# Shaping a minibinder to the strands of HypA

On the bacterial hydrogenase maturation factor HypA, several beta strands and their neighboring loops form a surface where valines and leucines lie among charged and polar side chains. An 83-residue minibinder is modelled covering this surface with strands and loops of its own.

The HypA sequence: MHELGLVFEVLNRVKGAVEENQIEPQQVAAVVLDVGEASTVVPKYMKECWPAAVDRTEYEHVDLKINELTAVVECKQCGNLYEYLNNDRKCPKCGCEKAALVTGKEFQLKEILLYDD

The starting binder: NRLEMKAKIRDRDDEFEVEAELSAKTGRFKAQARSKSGKSDVQAVVEREMESFENEFLVLLKIDGEIKRWNFRAPAREVPERQ

Predicted complex (target, then binder):
Amino acid sequence: MHELGLVFEVLNRVKGAVEENQIEPQQVAAVVLDVGEASTVVPKYMKECWPAAVDRTEYEHVDLKINELTAVVECKQCGNLYEYLNNDRKCPKCGCEKAALVTGKEFQLKEILLYDD
Amino acid sequence: NRLEMKAKIRDRDDEFEVEAELSAKTGRFKAQARSKSGKSDVQAVVEREMESFENEFLVLLKIDGEIKRWNFRAPAREVPERQ
Repeated sequence: MHELGLVFEVLNRVKGAVEENQIEPQQVAAVVLDVGEASTVVPKYMKECWPAAVDRTEYEHVDLKINELTAVVECKQCGNLYEYLNNDRKCPKCGCEKAALVTGKEFQLKEILLYDD
Repeated sequence: NRLEMKAKIRDRDDEFEVEAELSAKTGRFKAQARSKSGKSDVQAVVEREMESFENEFLVLLKIDGEIKRWNFRAPAREVPERQ
């Protein structure tokens, strides 16, 4: 599954950041991703694959959290900003179906959350 | 419970007042923005990053045809929980 490879890549980036910042793996509480609706990444599958990546590692306790971000577009006819999927892929002001993507292709490690002492 | 965001954003020589309210019907923010000077046309789209450590808001402003992005961190406040 595509997302299985992605969760291993995420974990590898987390390991690098933890080592670089001299953080004990046991202090990591959660990993937070930004995932856009227009990306090829499916948050549900990422969450389903995450246990396989962390199983029998120092990160087995770590939660995967995902910010699901909307696809926001700009109408090519009238310039209106709108949420693409919520408007059936049509501009709510003028009905034009031609739009340019403004945001919504994110797939990035946003934060590594640590436990409070 | 209603979730609201209000912010003042400076861009060049103007200030923009942004207000957004979470719509229970759609689960998305309804956002409005206005130029304090009254000289600029502005539209806003607001989104909240719910899983981040601090309540971060992504604000997109279209000011006189140009699109700009800001991230704002809200002070800790109660977010309505689903039951």

Each step makes one or two swaps in the current lead, the best design so far. All structures are computed rather than measured, and the effect of each swap is inferred from how a prediction rates the interface.

## What does tryptophan in place of Ile67 do?

It is predicted to diminish binding. Ile67, on the binder's sixth strand, rests against HypA's Val102, while the variant has no reliable placement on the target. The large ring may not fit where the smaller isoleucine does.

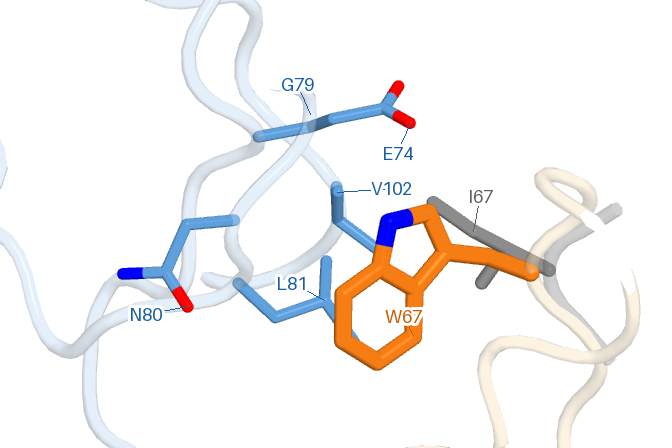
Tryptophan (orange) in place of Ile67 (gray), laid onto the earlier pose, with HypA residues including Leu81 and Val102 in blue. Only one of the repeated predictions is pictured each time, with dashes for its possible hydrogen bonds; the text follows the consensus of the predictions, so the two can differ.

## How about glutamine in place of Glu56 and alanine in place of Asn71?

The pair makes a poorer predicted binder. Glu56, on the binder's fifth strand, forms a salt bridge with HypA's Lys110, whereas Asn71, on the sixth, has no consistent partner. The variant cannot be docked with confidence. Losing the bridge is a plausible cause, but neither swap is tested alone.

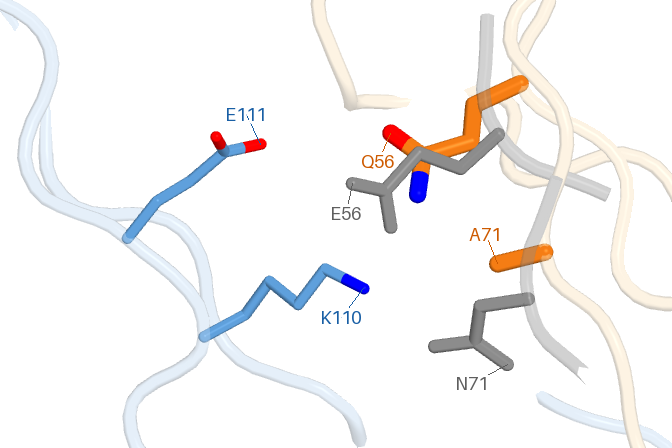
Glutamine in place of Glu56 and alanine in place of Asn71, with HypA's Lys110 and Glu111.

## What follows from glutamine in place of Glu47?

This swap is predicted to boost binding, and the variant becomes the current lead. On the binder's fourth strand, either side chain lies against HypA's Leu69 and hydrogen bonds to Thr70, including its backbone. The unchanged contacts do not explain the gain, though a neutral amide may be easier than a charge to tuck beside a leucine.

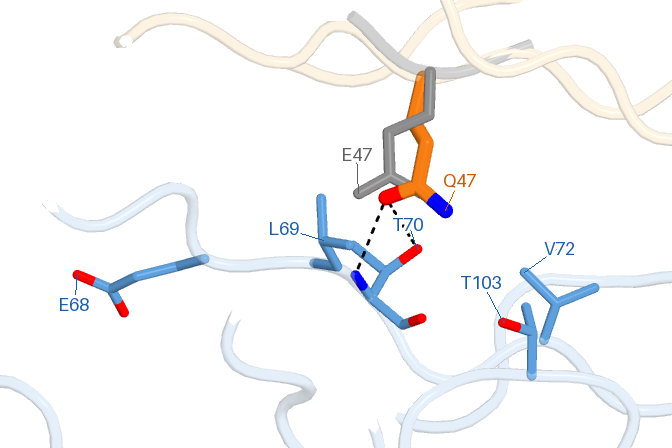
Glutamine in place of Glu47, with HypA's Glu68, Leu69 and Thr70.

## How does leucine in place of Arg28 fare?

Predicted binding stays about level, so the current lead keeps arginine. From a binder loop, Arg28 forms salt bridges with HypA's Glu37 and Glu83, touches Thr70 and hydrogen bonds to Asn86. Leucine retains only packing against Glu83 and Asn86, while the binder's Val45 gains contact with Glu83. That packing may offset the lost polar interactions.

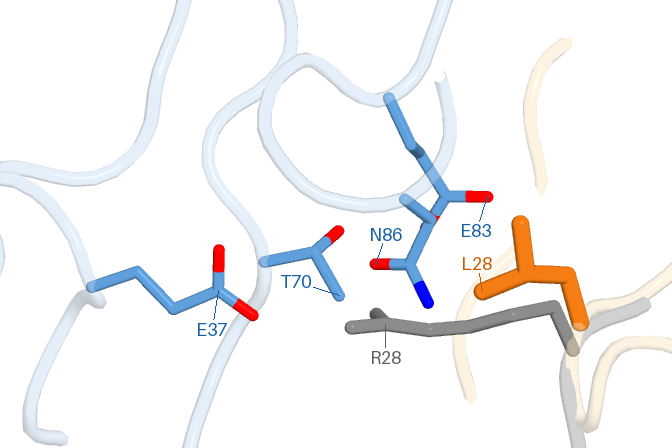
Leucine in place of Arg28, with HypA's Glu37, Thr70, Glu83 and Asn86.

## What happens with threonine in place of Lys62?

The result is a far poorer predicted binder. Lys62 reaches from the binder's fifth strand to pair with HypA's Glu74 and hydrogen bond to the backbone of Gly79. Short, neutral threonine probably cannot do either job, and no dependable pose emerges.

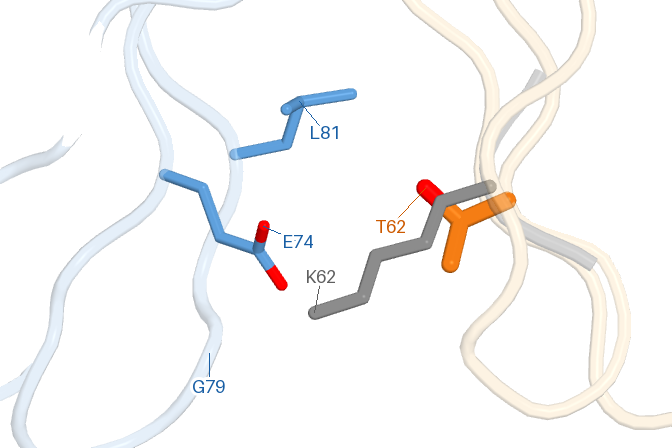
Threonine in place of Lys62, with HypA's Glu74, Gly79 and Leu81.

## And lysine in place of Val79?

Predicted binding hardly moves, and the swap is not kept. Val79, on the binder's seventh strand, has no regular contact with HypA. Lysine only grazes the target's Asp116, and a new salt bridge from the binder's Arg82 to HypA's Asp117 brings no evident benefit.

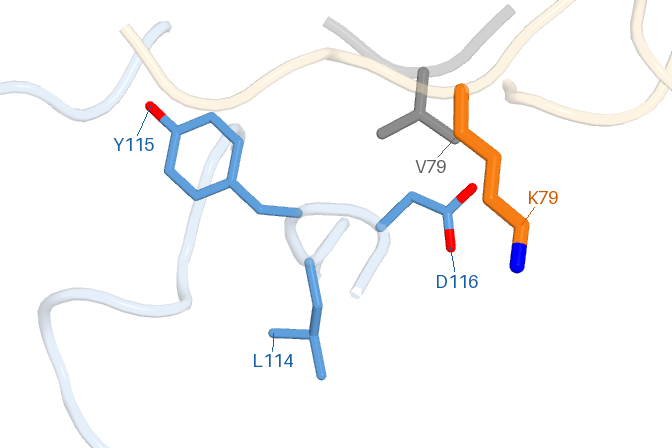
Lysine in place of Val79, with HypA's Leu114, Tyr115 and Asp116.

## What about tryptophan in place of Glu49 and tyrosine in place of Val79?

Together they are predicted to diminish binding sharply. The binder's loop residue Glu49 lies against HypA's Asn67 and pairs with Lys110, and the variant has no trustworthy pose. Since the binder's Val79 lacks a steady partner, bulk at position 49 is the likelier cause, although the swaps cannot be separated.

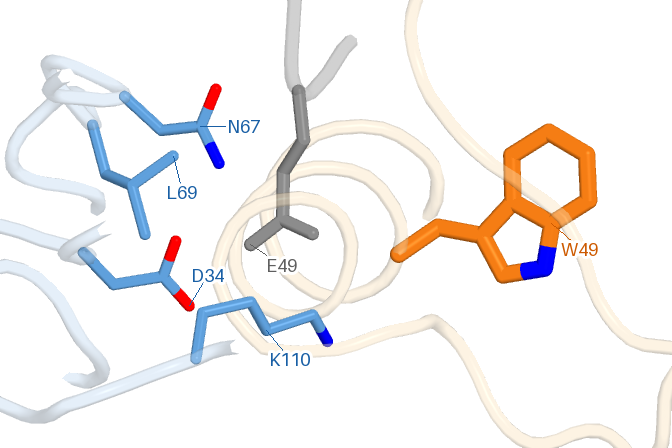
Tryptophan in place of Glu49, laid onto the earlier pose, with HypA's Asp34, Asn67, Leu69 and Lys110.

## What does glycine in place of Phe29 do?

It gives a far better predicted binder, which becomes the current lead. Phe29, in a binder loop, has no lasting contact with the target, and glycine merely brushes HypA's Glu83.

More changes around it. The binder's Arg28 and Gln47 gain hydrogen bonds to the backbone of HypA's Glu68, and its Val45 settles against the target's Glu83. In exchange, Arg28 gives up its salt bridge to Glu83, Gln47 its hydrogen bond to the side chain of HypA's Thr70, and the binder's Leu58 its contact with HypA's Leu69. Glycine allows backbone angles that other residues resist, so it may let the loop and its neighbors fit the target's strand better.

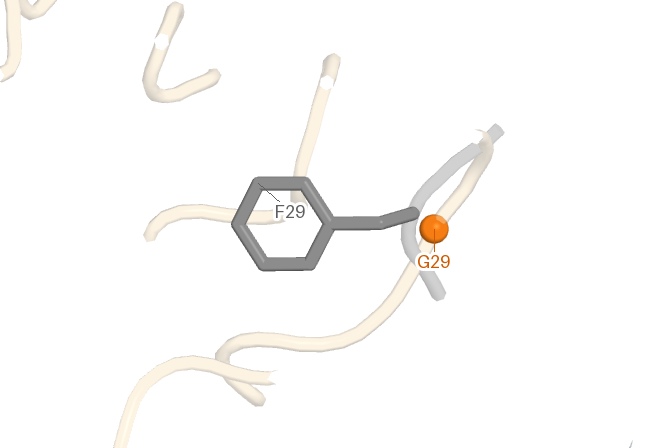
Glycine in place of Phe29, with no HypA residue near enough to draw.

## How does tryptophan in place of Arg28 fare?

The swap is predicted to diminish binding. The binder's Arg28 now pairs with HypA's Glu37, rests on Thr70 and hydrogen bonds to the Glu68 backbone. Tryptophan trades these for packing against the target's Asn86, and the binder's Gln47 also lets go of Glu68. The ring seems a poor substitute for that polar network.

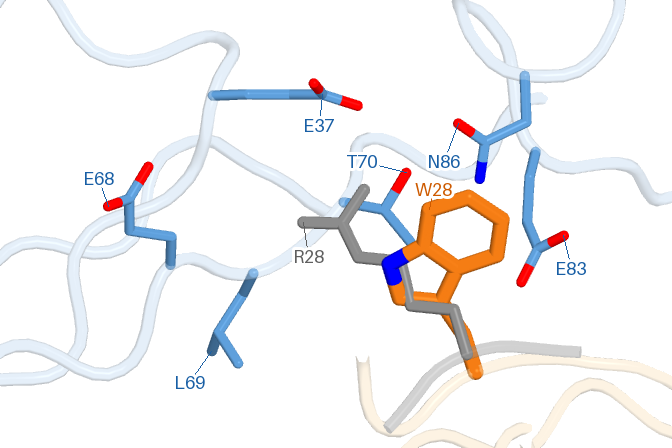
Tryptophan in place of Arg28, with HypA's Glu37, Glu68, Thr70 and Asn86.

## What comes of aspartate in place of Asn71?

Predicted binding is essentially unchanged, and the current lead stands. The binder's Asn71 just reaches HypA's Lys110. Aspartate makes a salt bridge there but also sits near the target's negative Asp34, so attraction and repulsion may cancel.

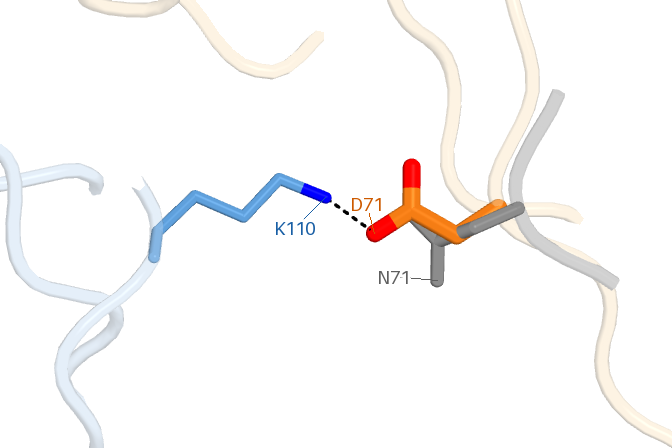
Aspartate in place of Asn71, with HypA's Lys110.

## How about valine in place of Lys62?

This variant is a much poorer predicted binder. Valine preserves the lysine's packing against HypA's Leu81 but loses the Glu74 salt bridge and the hydrogen bond to the Gly79 backbone. The binder's Gln43 shifts a hydrogen bond from HypA's Asn80 to that backbone, and some packing elsewhere disappears. Together with threonine, this suggests that position 62 needs lysine's reach and charge.

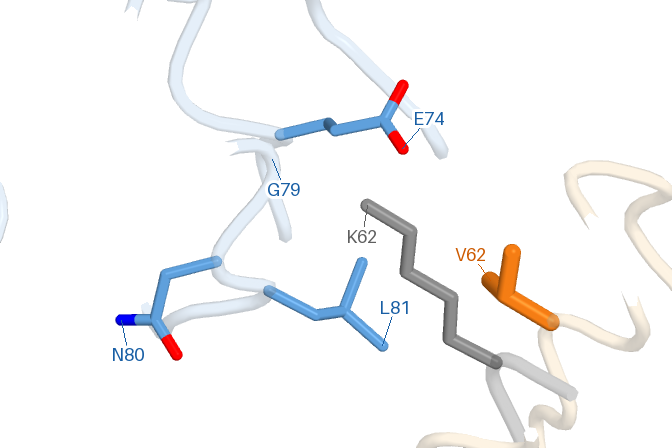
Valine in place of Lys62, with HypA's Glu74, Gly79, Asn80 and Leu81.

## What happens with asparagine in place of Arg28?

A poorer predicted binder results. Asparagine only skims HypA's Thr70 and Glu83, without the arginine's links to Glu37 and the Glu68 backbone, and the binder's Gln47 again loses Glu68. Leucine is tolerated earlier, but in a design that still has Phe29 and lacks the Glu68 hydrogen bonds. Arginine may matter more once glycine is its neighbor.

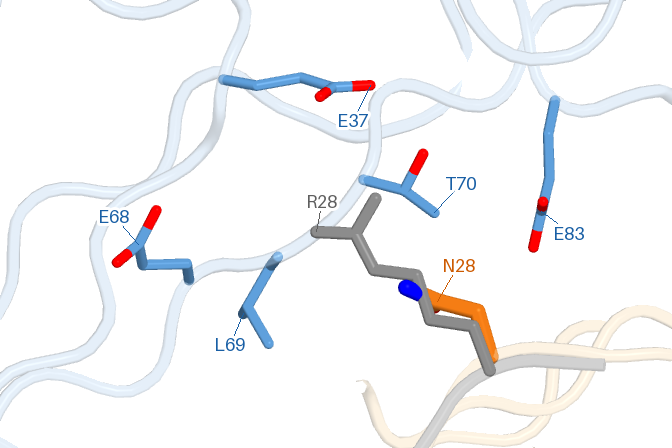
Asparagine in place of Arg28, with HypA's Glu37, Glu68, Thr70 and Glu83.

## And phenylalanine in place of Met5?

It makes little difference to predicted binding and is left out. Neither side chain, on the binder's first strand, consistently meets HypA. Contacts shuffle elsewhere, with the binder's Leu60 moving from the target's Thr103 to Leu81, for example, to no clear net effect.

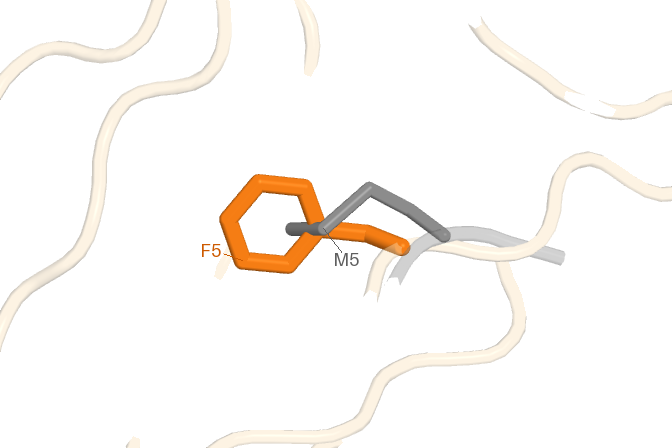
Phenylalanine in place of Met5, with no HypA residue within drawing range.

## What follows from lysine in place of Gly65?

It is predicted to diminish binding greatly. Gly65, in a binder loop, lightly touches HypA's Glu74, yet lysine finds no stable partner despite that nearby negative charge. The pose shifts: the binder's Arg28 leaves HypA's Glu37, Glu68 and Thr70, and its Gln47 picks up the target's Thr103 and Glu106. This loop may depend on glycine's small size or flexibility.

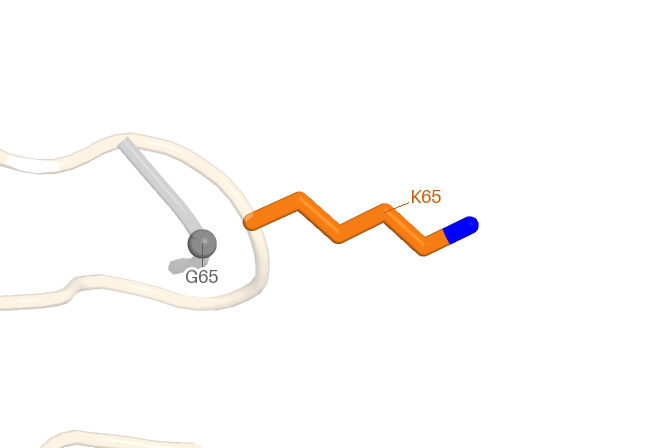
Lysine in place of Gly65, with no HypA residue close enough to show.

## What does leucine in place of Glu51 do?

The design becomes a far poorer predicted binder. The binder's loop residue Glu51 lies along HypA's Lys65, Ile66 and Asn67, forming a salt bridge with Lys65 and hydrogen bonding through its own backbone to Asn67. With leucine, the binder's placement is uncertain. Leucine offers the same backbone, which points to the missing carboxylate as the likely cause.

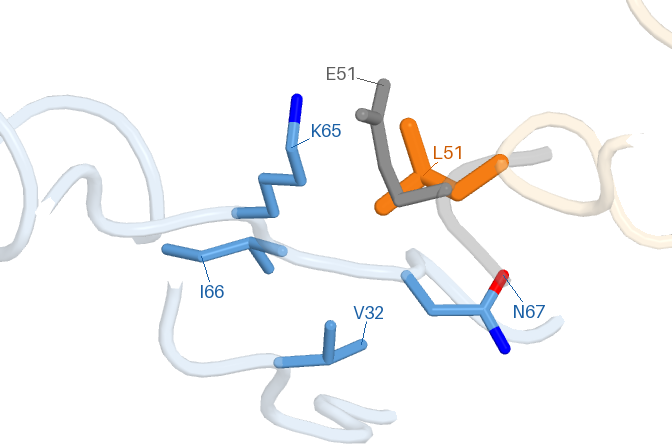
Leucine in place of Glu51, with HypA's Val32, Lys65, Ile66 and Asn67.

## How does lysine in place of Glu49 fare?

Predicted binding holds roughly steady, so glutamate stays. The binder's Glu49 pairs with HypA's Lys110 while sitting near the like-charged Asp34. Lysine reverses the arrangement and keeps the packing against the target's Asn67 and Leu69. Either charge meets both attraction and repulsion, which may explain the tie.

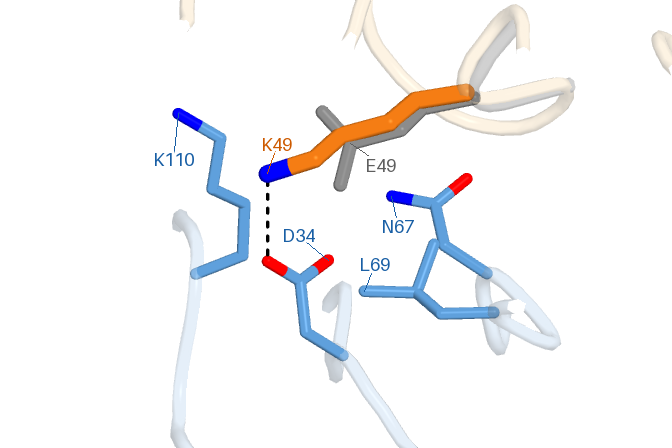
Lysine in place of Glu49, with HypA's Asp34, Asn67, Leu69 and Lys110.

## What about serine in place of Phe53 and isoleucine in place of Phe72?

The pair is predicted to boost binding, and both swaps enter the current lead. In its binder loop, Phe53 makes only glancing contact with HypA's Glu111 and Leu113. Serine hydrogen bonds to Glu111 through its backbone and side chain, while the binder's Ser52 loses its own bond to that glutamate. Position 72, on the binder's sixth strand, has no steady target contact before or after. The contacts suggest that serine is responsible, but neither swap is tested alone.

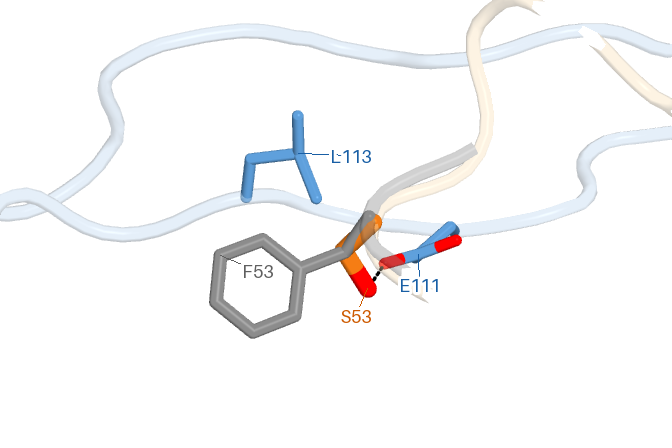
Serine in place of Phe53, with HypA's Glu111 and Leu113.

## Glutamine 47, glycine 29, serine 53 and isoleucine 72 together

The best design of the series carries these four swaps. It is a far better predicted binder than the start, with a confidently modelled interface.

Its sequence: NRLEMKAKIRDRDDEFEVEAELSAKTGRGKAQARSKSGKSDVQAVVQREMESSENEFLVLLKIDGEIKRWNIRAPAREVPERQ

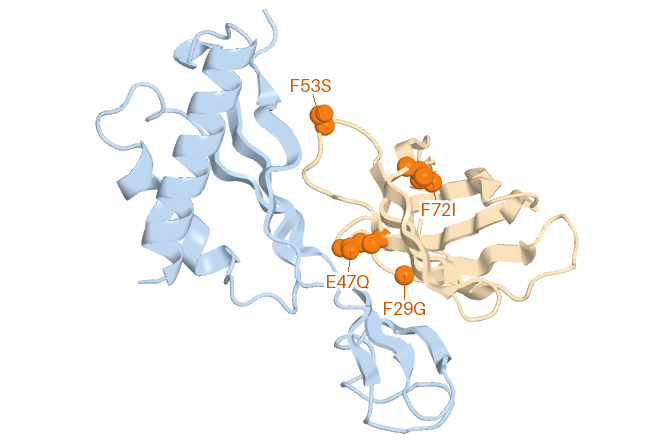
The final complex, with HypA in pale blue, the binder in pale orange and the side chains that differ from the start as orange spheres.

## What HypA wants from a binder

The predictions favor long, charged side chains that meet opposite charges on HypA: the binder's Lys62 with the target's Glu74, Glu51 with Lys65 and, at least beside Gly29, Arg28 with Glu37. Glu56, facing HypA's Lys110, may belong with them. Modest hydrophobic side chains at binder positions 45, 60 and 67 cover the target's Val72, Leu81 and Val102, though only position 67 is varied here.

Neutral hydrogen bonders are favored at binder position 47, where glutamine meets the target's backbone, and probably at 53, where serine meets HypA's Glu111. Glycine is preferred at loop positions 29 and 65, despite making little contact itself.

The predictions argue against short, uncharged residues at binder position 62, leucine at 51, lysine at 65, tryptophan or asparagine at 28, and tryptophan at 67 and possibly 49. They also show little to gain from a new salt bridge that places a like charge next door, as happens between HypA's Asp34 and Lys110.